Mutating an antibody Fv against a BLUF domain protein

The target is a BLUF domain-containing protein from Burkholderiales.

Target sequence (residues named without a prefix): MDRPDLYQIFYVSRSLASPQQVQDILQHSRELNARRQVTGSLLYTGGHFAQVIEGPAATLAETMVAIAADSRHDNVRTLVKGRLAERRHGETQMAYTEAPGANELIANLIDTRRVNTKRAQRVLDLMFQP

Starting Fv (heavy chain H:, light chain L:, each numbered sequentially): VH: QVQLLESGAELARPGASVKLSCKASGYFSLGYWMQWVRQRPGQGLEWIGAINIGNGRTRYSQKFKGKATLTADTSSSTASMQLSSLASEDSAVYYCARIDPPHYYWGQGTSVTVSS VL: DIQMTQSPSSLSASLGGKVTITCKANQDIEEFIAWYQHKPGKGPRLLIYYAEFLASGISSRFSGSGSGRDYSFSISNLEPEDAATYYCLQFKNGRQTFGGGTKLEIK

In silico complex, binder last:
Amino acid sequence: MDRPDLYQIFYVSRSLASPQQVQDILQHSRELNARRQVTGSLLYTGGHFAQVIEGPAATLAETMVAIAADSRHDNVRTLVKGRLAERRHGETQMAYTEAPGANELIANLIDTRRVNTKRAQRVLDLMFQP
Amino acid sequence: QVQLLESGAELARPGASVKLSCKASGYFSLGYWMQWVRQRPGQGLEWIGAINIGNGRTRYSQKFKGKATLTADTSSSTASMQLSSLASEDSAVYYCARIDPPHYYWGQGTSVTVSS
Amino acid sequence: DIQMTQSPSSLSASLGGKVTITCKANQDIEEFIAWYQHKPGKGPRLLIYYAEFLASGISSRFSGSGSGRDYSFSISNLEPEDAATYYCLQFKNGRQTFGGGTKLEIK
């Protein structure tokens, strides 16, 4: 009868991280996510991050507070937030991709005055396809 | 048990500087960011800035740039705030705080009185 | 810096009633907002974070909602202990701005 509320959040940000700090973020995220039923994917372009996370709504809210406070990036912009019927990235606690070619796309998403929901969803689907 | 302990009350003359401290004890899951907030008599809360105790990185409200200087000592888990060029408008209660959802932690407040 | 406009600055309400307080940001803050209760002689108390989520140990009589630039906070079934000053706080990008506060008086 009752099903857990599964949420998805997709955000982009400008990186302030060194390459070692990116690896530290990934390791810490995987350790935390294993304990908290969070799955997702992190994309790094050298200048920007994109991340999708999936999990219980309250847990994602705690995670977003941490993301907002994290000094290893700034200009955080949430592009998709909402209920999710089933996990799309449930195979790992946090998949990781380096994609230097997406750097300008993410920079533009941060700076664009409006990004409608359909465009944001298409970007999410393209960046994090299997 | 998590606690934030602030230094004691300060009385200062205009133009002077004071240094307030805040020592953290216990475990924090969201890292080492310490927030500083003040409340002037009869006024609301004002965010001053924040410091990462682990690496010393700072963030300041635009209003308090040049007024407040945040420093940290990682080995003692202590954050400090120096307030310079004190004026009567700087008389307030100053708080350190950590927000670590679903929990929060605030110091007891440190009173600074600037008297002419 | 992001500006937060909180309304009203004060209000009075009866026991058992309901009140609603609003905050408007001058730009989209993407639900990076928290609500605090502050009583004289005590440190502020976190009630709501990320627009709608209850902090640990907080009664469900407190609720929050909103998106974009417009946010609301409500207290239902008012109790005498709810007399306090309430603040919104935006924390987008690790920088913070308090709203001006709302002083709530009971009766």
């Amino acid at each position: 009868m009752d099903r857990p509320d599964l949420y998805q959040i997709f955000y982009v940000s400008r990186s302030l991280a060194s390459p070692q700090q990116v690896q530290d973020i990934l390791q810490h995220s995987r350790e935390l996510n294993a304990r908290r039923q969070v799955t997702g994917s992190l994309l790094y372009t050298g200048g920007h991050f994109a991340q999708v996370i999936e999990g219980p709504a309250a847990t994602l809210a705690e995670t977003m507070v941490a993301i907002a406070a994290d000094s290893r990036h700034d200009n955080v912009r949430t592009l998709v937030k909402g209920r999710l019927a089933e996990r799309r990235h449930g195979e790992t606690q946090m998949a990781y991709t380096e994609a230097p070619g997406a750097n300008e796309l993410i920079a533009n998403l941060i700076d664009t005055r409006r990004v409608n929901t359909k465009r944001a969803q298409r970007v999410l689907d393209l960046m994090f396809q299997p | 048990q998590v606690q934030l302990l602030e230094s004691g009350a300060e009385l200062a003359r205009p133009g002077a500087s004071v240094k307030l401290s805040c020592k953290a004890s216990g475990y924090f899951s969201l890292g080492y960011w310490m927030q500083w907030v003040r409340q002037r008599p009869g006024q609301g809360l004002e965010w001053i800035g924040a410091i990462n105790i682990g690496n010393g990185r700072t963030r300041y409200s635009q209003k308090f740039k040049g007024k407040a200087t945040l420093t940290a000592d990682t080995s003692s888990s202590t954050a400090s705030m120096q307030l310079s060029s004190l004026a009567s408008e700087d008389s307030a209660v100053y708080y350190c705080a950590r927000i670590d959802p679903p929990h929060y932690y605030w110091g007891q407040g440190t009173s600074v009185t600037v008297s002419s | 810096d992001i500006q937060m406009t909180q309304s009203p600055s004060s209000l009075s309400a009866s026991l058992g009633g309901k009140v609603t307080i609003t905050c408007k940001a001058n730009q989209d803050i993407e639900e990076f907002i928290a609500w605090y209760q502050h009583k004289p002689g005590k440190g502020p108390r976190l009630l709501i974070y990320y627009a709608e989520f209850l902090a640990s140990g907080i009664s469900s009589r407190f609720s929050g909602s909103g998106s974009g630039r417009d946010y609301s906070f409500s207290i239902s079934n008012l109790e005498p202990e709810d007399a306090a000053t309430y603040y919104c706080l935006q924390f987008k990008n690790g920088r913070q701005t308090f709203g001006g506060g709302t002083k709530l008086e009971i009766k």

All structures here are predicted, and every verdict on binding is computed from their interfaces rather than measured.

What does H:p.Pro101Leu do in CDR-H3, where the proline rests against Val65?

Result: The mutant ranks higher and becomes the parent sequence. The leucine only grazes Val65, so the contacts do not explain the gain.

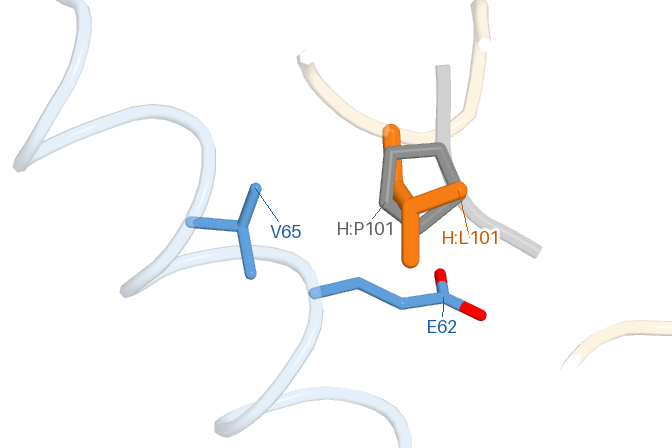
H:p.Pro101Leu near Glu62 and Val65, with the old side chain gray, the new one orange and target residues blue. The close-ups each come from a single predicted structure, whose polar contacts are dashed; the discussion ignores those that don't recur across predictions.

What happens when H:p.Gly31Thr is paired with L:p.Phe32Leu? The CDR-H1 glycine has no steady target contact, while the CDR-L1 phenylalanine lies against Met64 and Ala68.

Result: The modelled interface deteriorates sharply, and the parent stays. No reliable pose emerges. Leucine may cover this hydrophobic patch less well, but either mutation could be responsible.

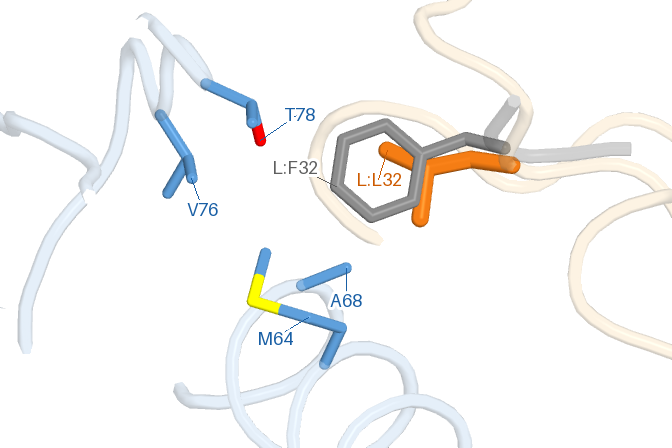
L:p.Phe32Leu beside Met64, Ala68, Val76 and Thr78.

How does L:p.Phe32Gln fare with L:p.Tyr49Phe? Besides the ring on Met64 and Ala68, this alters a framework tyrosine touching Ala61 and Glu62.

Result: This mutant scores far below the parent and cannot be placed with confidence. A polar amide plausibly suits the nonpolar patch poorly, though the missing tyrosine hydroxyl may also matter.

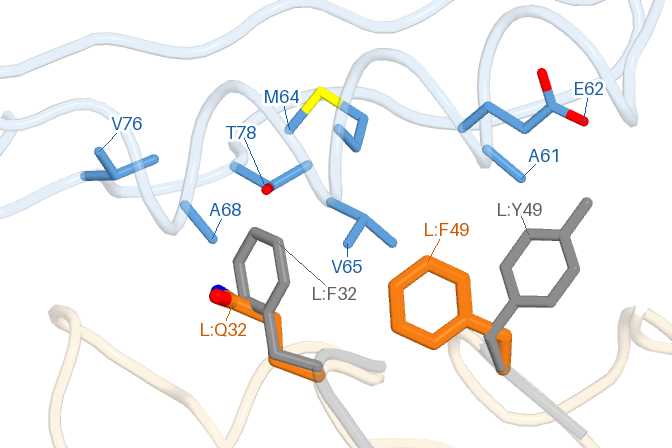
L:p.Phe32Gln and L:p.Tyr49Phe, laid onto the earlier pose, near Ala61, Glu62, Met64 and Ala68.

What about H:p.Ile99Lys, at a CDR-H3 position with no steady hold on the target?

Result: It is predicted to weaken binding greatly and is dropped. The pose becomes uncertain. The isoleucine may support the loop from within, where a charge would be costly.

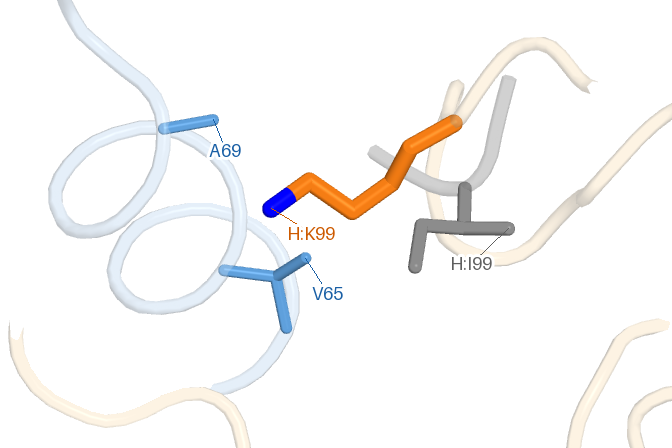
H:p.Ile99Lys, laid onto the earlier pose, near Val65 and Ala69.

What follows from H:p.Ile99Leu plus L:p.Phe32Leu, replacing that same isoleucine and the ring on Met64 and Ala68?

Result: The pair ranks much lower, leaving the parent unchanged. H:Leu99 makes no lasting contact, and L:Leu32 keeps Ala68 but loses Met64. H:Arg59 gains a hydrogen bond to the Ala69 backbone, while contacts from H:Trp33 to Ala69, H:Asn55 to Ser71 and L:Asn93 to Asn75 disappear. Losing L:Phe32 is a recurring suspect, although never tested alone.

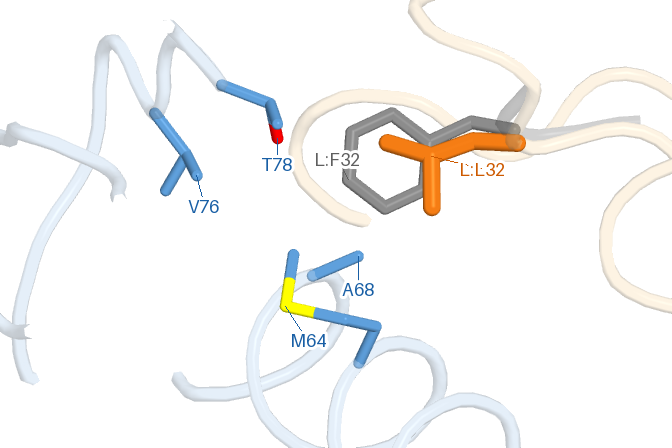
L:p.Phe32Leu with Met64, Ala68, Val76 and Thr78.

What is the effect of L:p.Tyr50His? This CDR-L2 tyrosine contacts Ile9, Ala61, Met64 and Lys81.

Result: The modelled interaction gets much weaker, so the tyrosine stays. With no dependable pose to inspect, a reasonable inference is that the smaller, more polar ring fills this largely hydrophobic site poorly.

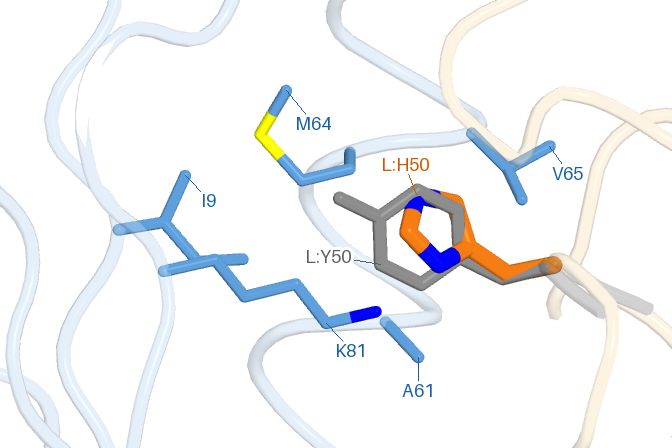
L:p.Tyr50His among Ile9, Ala61, Met64, Val65 and Lys81.

How do H:p.Asn52Leu and L:p.Tyr49Asp work together? The CDR-H2 asparagine brushes Ser71, and the tyrosine sits against Ala61 and Glu62.

Result: They score far below the parent, which is retained. The model finds no convincing arrangement. Aspartate would replace a ring with a negative charge near Glu62, a plausible penalty, but the leucine's share is unknown.

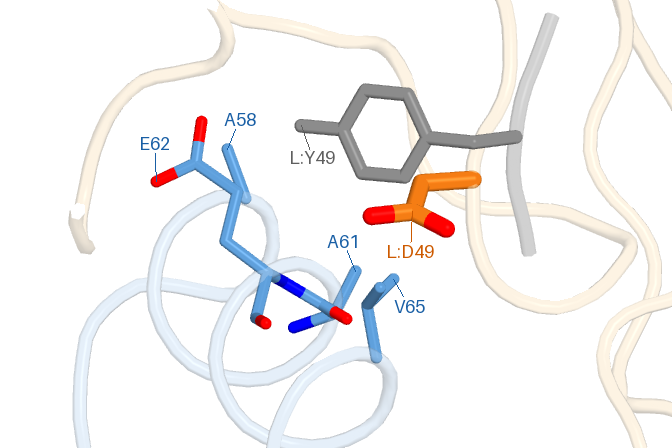
L:p.Tyr49Asp near Ala58, Ala61, Glu62 and Val65.

What comes of H:p.Gly31Asn with L:p.Glu31Asp? The glycine has no steady partner, and the CDR-L1 glutamate forms a salt bridge with Lys81.

Result: The modelled interface improves, and both mutations enter the parent sequence. Aspartate keeps the salt bridge, while asparagine adds no stable contact. A shorter acid or a less flexible loop might help, but the contacts leave the cause open.

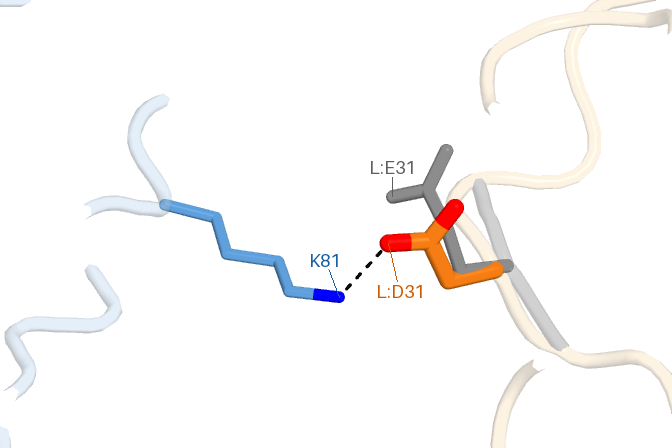
L:p.Glu31Asp beside Lys81.

What if H:p.Trp33Val accompanies L:p.Glu30Tyr? The tryptophan touches Ala69 and Ser71 and hydrogen-bonds to the Ala69 backbone. The glutamate lies along Arg77 and Thr78, bonding to the threonine's side chain and backbone.

Result: The ranking is about level, and the parent stands. Valine retains only its packing with Ala69, while tyrosine leaves Thr78 and both touches and hydrogen-bonds to Arg77. H:Arg59 now reaches Ser71 and the Ala69 backbone, and H:Pro102 meets Glu62, perhaps offsetting the losses.

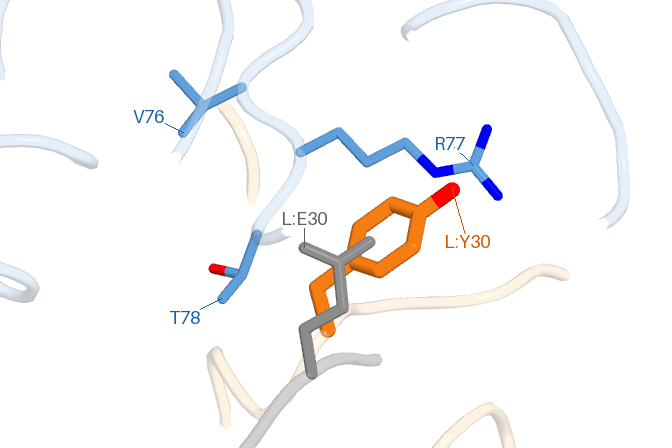
L:p.Glu30Tyr near Val76, Arg77 and Thr78.

How does L:p.Tyr50Leu behave in the site formed by Ile9, Ala61, Met64 and Lys81?

Result: Predicted binding weakens sharply, and the mutation is discarded. No trustworthy pose is found. Hydrophobicity alone seems insufficient, suggesting that tyrosine's reach, flat shape or hydroxyl matters.

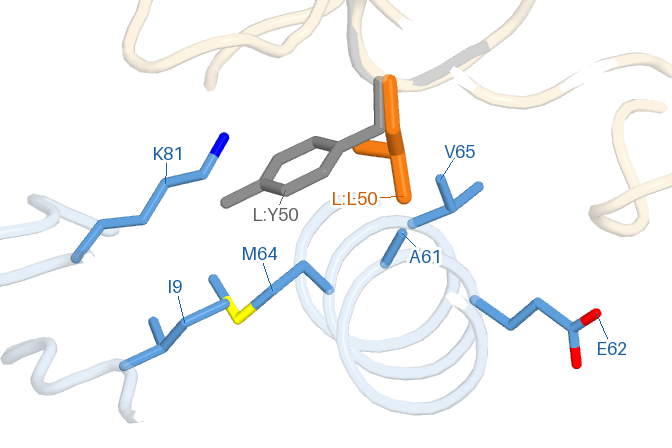
L:p.Tyr50Leu, laid onto the earlier pose, near Ile9, Ala61, Met64 and Lys81.

What happens when L:p.Tyr50His, in that same site, joins L:p.Asn93Val? The CDR-L3 asparagine touches Asn75 and hydrogen-bonds to the Val76 backbone.

Result: The mutant ranks far lower and is set aside. Histidine reaches Ala61 and Met64 but misses Ile9 and Lys81. Valine has no steady contact, although L:Lys92 takes over bonding to the Val76 backbone. Histidine already scored poorly alone, so valine's cost is unclear.

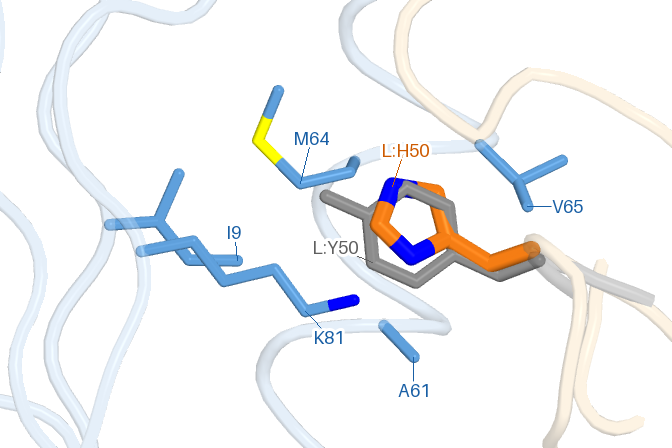
L:p.Tyr50His with Ile9, Ala61, Met64, Val65 and Lys81.

What do L:p.Asp31Thr and L:p.Tyr50Ser do? Both original residues contact Lys81, the aspartate through a salt bridge, and the tyrosine also covers Ile9, Ala61 and Met64.

Result: The modelled interface deteriorates badly, and neither is kept. Threonine offers Lys81 a neutral hydrogen bond, and serine merely skims Ala61 and Val65. A new bond from H:Arg59 to the Ala69 backbone apparently cannot offset the lost bulk and charge.

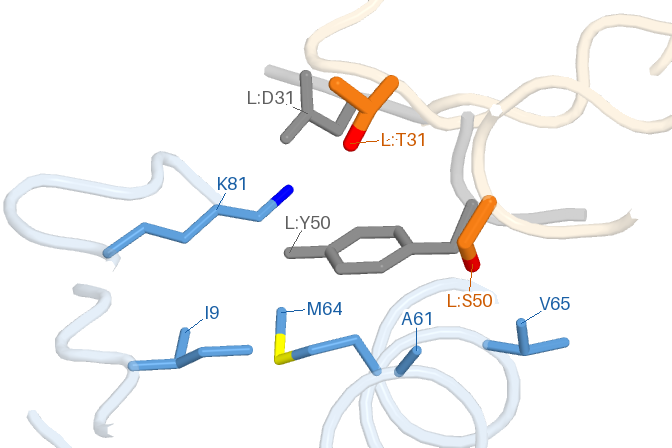
L:p.Asp31Thr and L:p.Tyr50Ser near Ile9, Ala61, Met64 and Lys81.

What about L:p.Tyr50Phe with L:p.Phe53Leu? The tyrosine spans Ile9, Ala61, Met64 and Lys81, while the nearby phenylalanine covers Ala57, Ala58 and Ala61.

Result: The pair scores far below the parent and is dropped. Its placement is unreliable, and the loss could stem from the hydroxyl at L:50, the ring at L:53, or both.

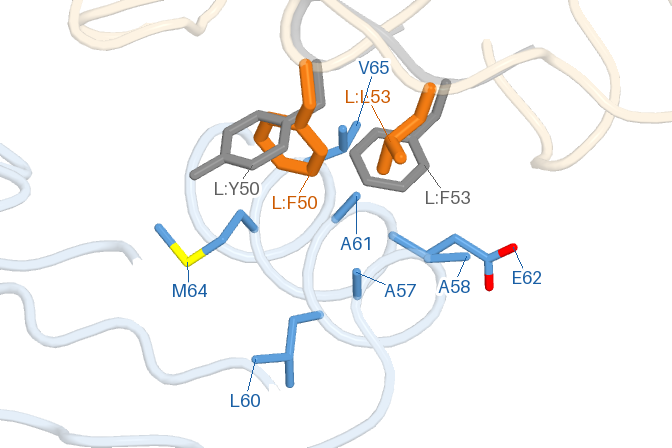
L:p.Tyr50Phe and L:p.Phe53Leu, laid onto the earlier pose, near Ala57, Ala58, Ala61 and Met64.

How does H:p.Leu30Tyr combine with H:p.Asn52Asp? In the parent, the CDR-H1 leucine has no steady contact and the asparagine only brushes Ser71.

Result: The modelled interaction gets stronger, making this the parent sequence. Aspartate now sits against Ser71 and hydrogen-bonds to it, tyrosine lightly touches the same serine, and H:Asn31 gains contact with Arg72. A carboxylate is a good partner for a hydroxyl, but neither mutation can claim sole credit.

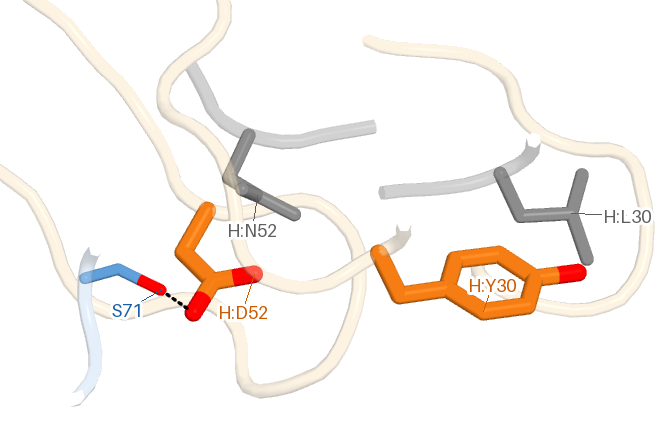
H:p.Leu30Tyr and H:p.Asn52Asp around Ser71.

What does L:p.Phe53Ile do, replacing the ring over Ala57, Ala58 and Ala61?

Result: It ranks lower, so phenylalanine remains. Isoleucine keeps Ala58 and Ala61 but loses Ala57. Farther away, H:Asn31 leaves Arg72, H:Trp33 leaves Ser71, and H:Asp52 loses its Ser71 hydrogen bond. A broad ring probably covers these small alanines better and may steady the whole pose.

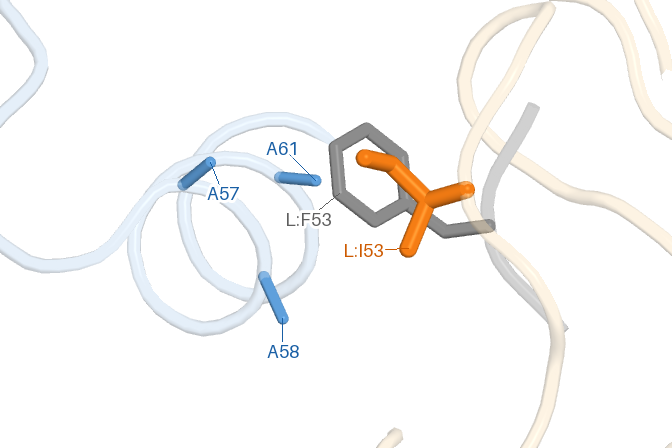
L:p.Phe53Ile over Ala57, Ala58 and Ala61.

What is the effect of H:p.Tyr32Lys, where the CDR-H1 tyrosine rests on Ala69 and Asp70?

Result: The modelled interaction is essentially unchanged, and the parent is kept. Lysine finds no steady partner. The H:Asn31 contact with Arg72 goes, as do hydrogen bonds from H:Asp52 to Ser71 and L:Glu30 to Thr78. Possibly in compensation, H:Tyr30 meets the target's Leu32 and Ala66, and H:Arg57 settles against Ser71.

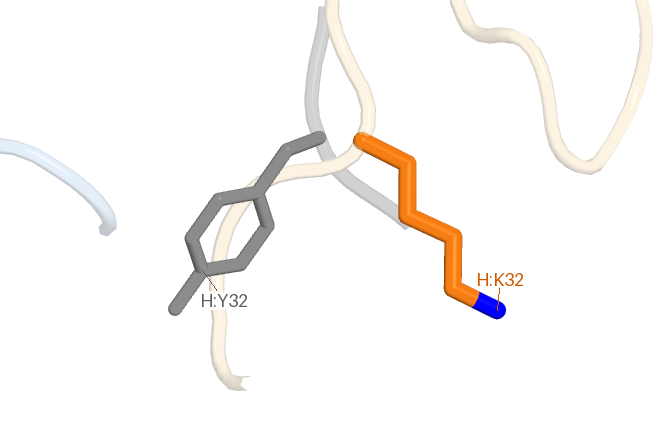
H:p.Tyr32Lys, with the old binder laid onto the new pose and no target residue close enough to draw.

How do H:p.Tyr30Gln and H:p.Asn31Leu fare? The tyrosine grazes Ser71, while the asparagine touches Arg72 and hydrogen-bonds to Ser71 through its own backbone.

Result: The mutant scores about the same and is not carried forward. Glutamine makes no steady contact and H:Leu101 loses Val65, but H:Leu31 preserves the asparagine's interactions, probably because backbone bonds need no particular side chain.

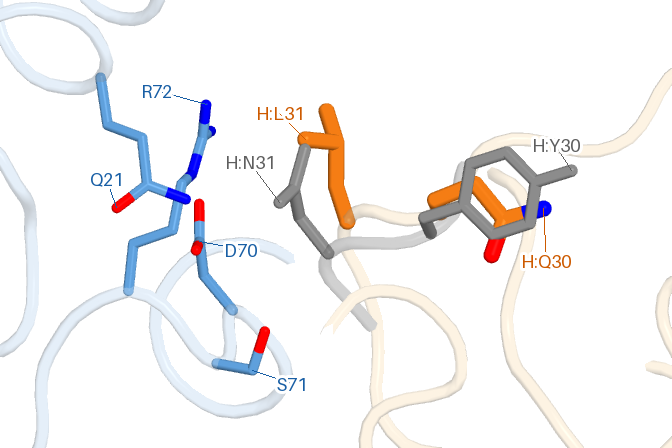
H:p.Tyr30Gln and H:p.Asn31Leu near Gln21, Asp70, Ser71 and Arg72.

The best design carries H:p.Leu30Tyr, H:p.Gly31Asn, H:p.Asn52Asp, H:p.Pro101Leu and L:p.Glu31Asp. It ranks far above the start, with a confidently predicted interface.

Final sequence: VH: QVQLLESGAELARPGASVKLSCKASGYFSYNYWMQWVRQRPGQGLEWIGAIDIGNGRTRYSQKFKGKATLTADTSSSTASMQLSSLASEDSAVYYCARIDLPHYYWGQGTSVTVSS VL: DIQMTQSPSSLSASLGGKVTITCKANQDIEDFIAWYQHKPGKGPRLLIYYAEFLASGISSRFSGSGSGRDYSFSISNLEPEDAATYYCLQFKNGRQTFGGGTKLEIK

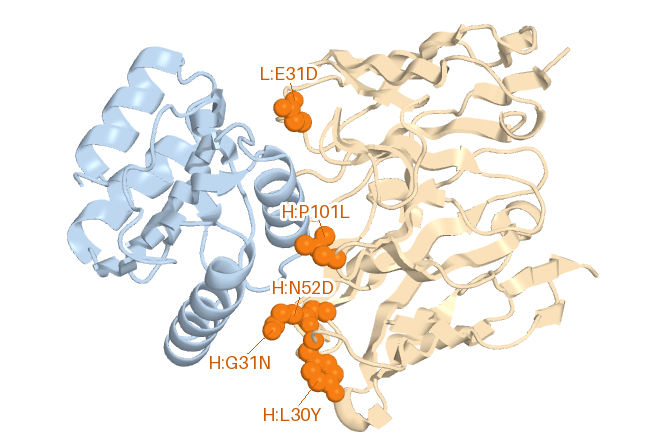
The final complex, with the target pale blue, the binder pale orange and side chains that differ from the start as orange spheres.

The predictions favor light-chain aromatics across the target's alanine-rich helix. The clearest cases are L:Tyr50 against Ile9, Ala61 and Met64, and L:Phe53 over Ala57, Ala58 and Ala61. L:Phe32 and L:Tyr49 also look worth keeping, though they changed only in pairs. L:Phe91, never mutated, covers Val65 and Ala68, and the beneficial H:Leu101 ends up against Glu62 and Val65.

Around this core, the models favor polar partners: short acids at L:31 for Lys81 and H:52 for Ser71, each introduced alongside another mutation, and L:Asn93 for the Val76 backbone. H:30 through H:33 and L:30 appear more forgiving, with several replacements leaving the ranking level. The predictions argue against shrinking the core rings, making them more polar, or putting lysine in place of H:Ile99, even though that residue has no steady target contact.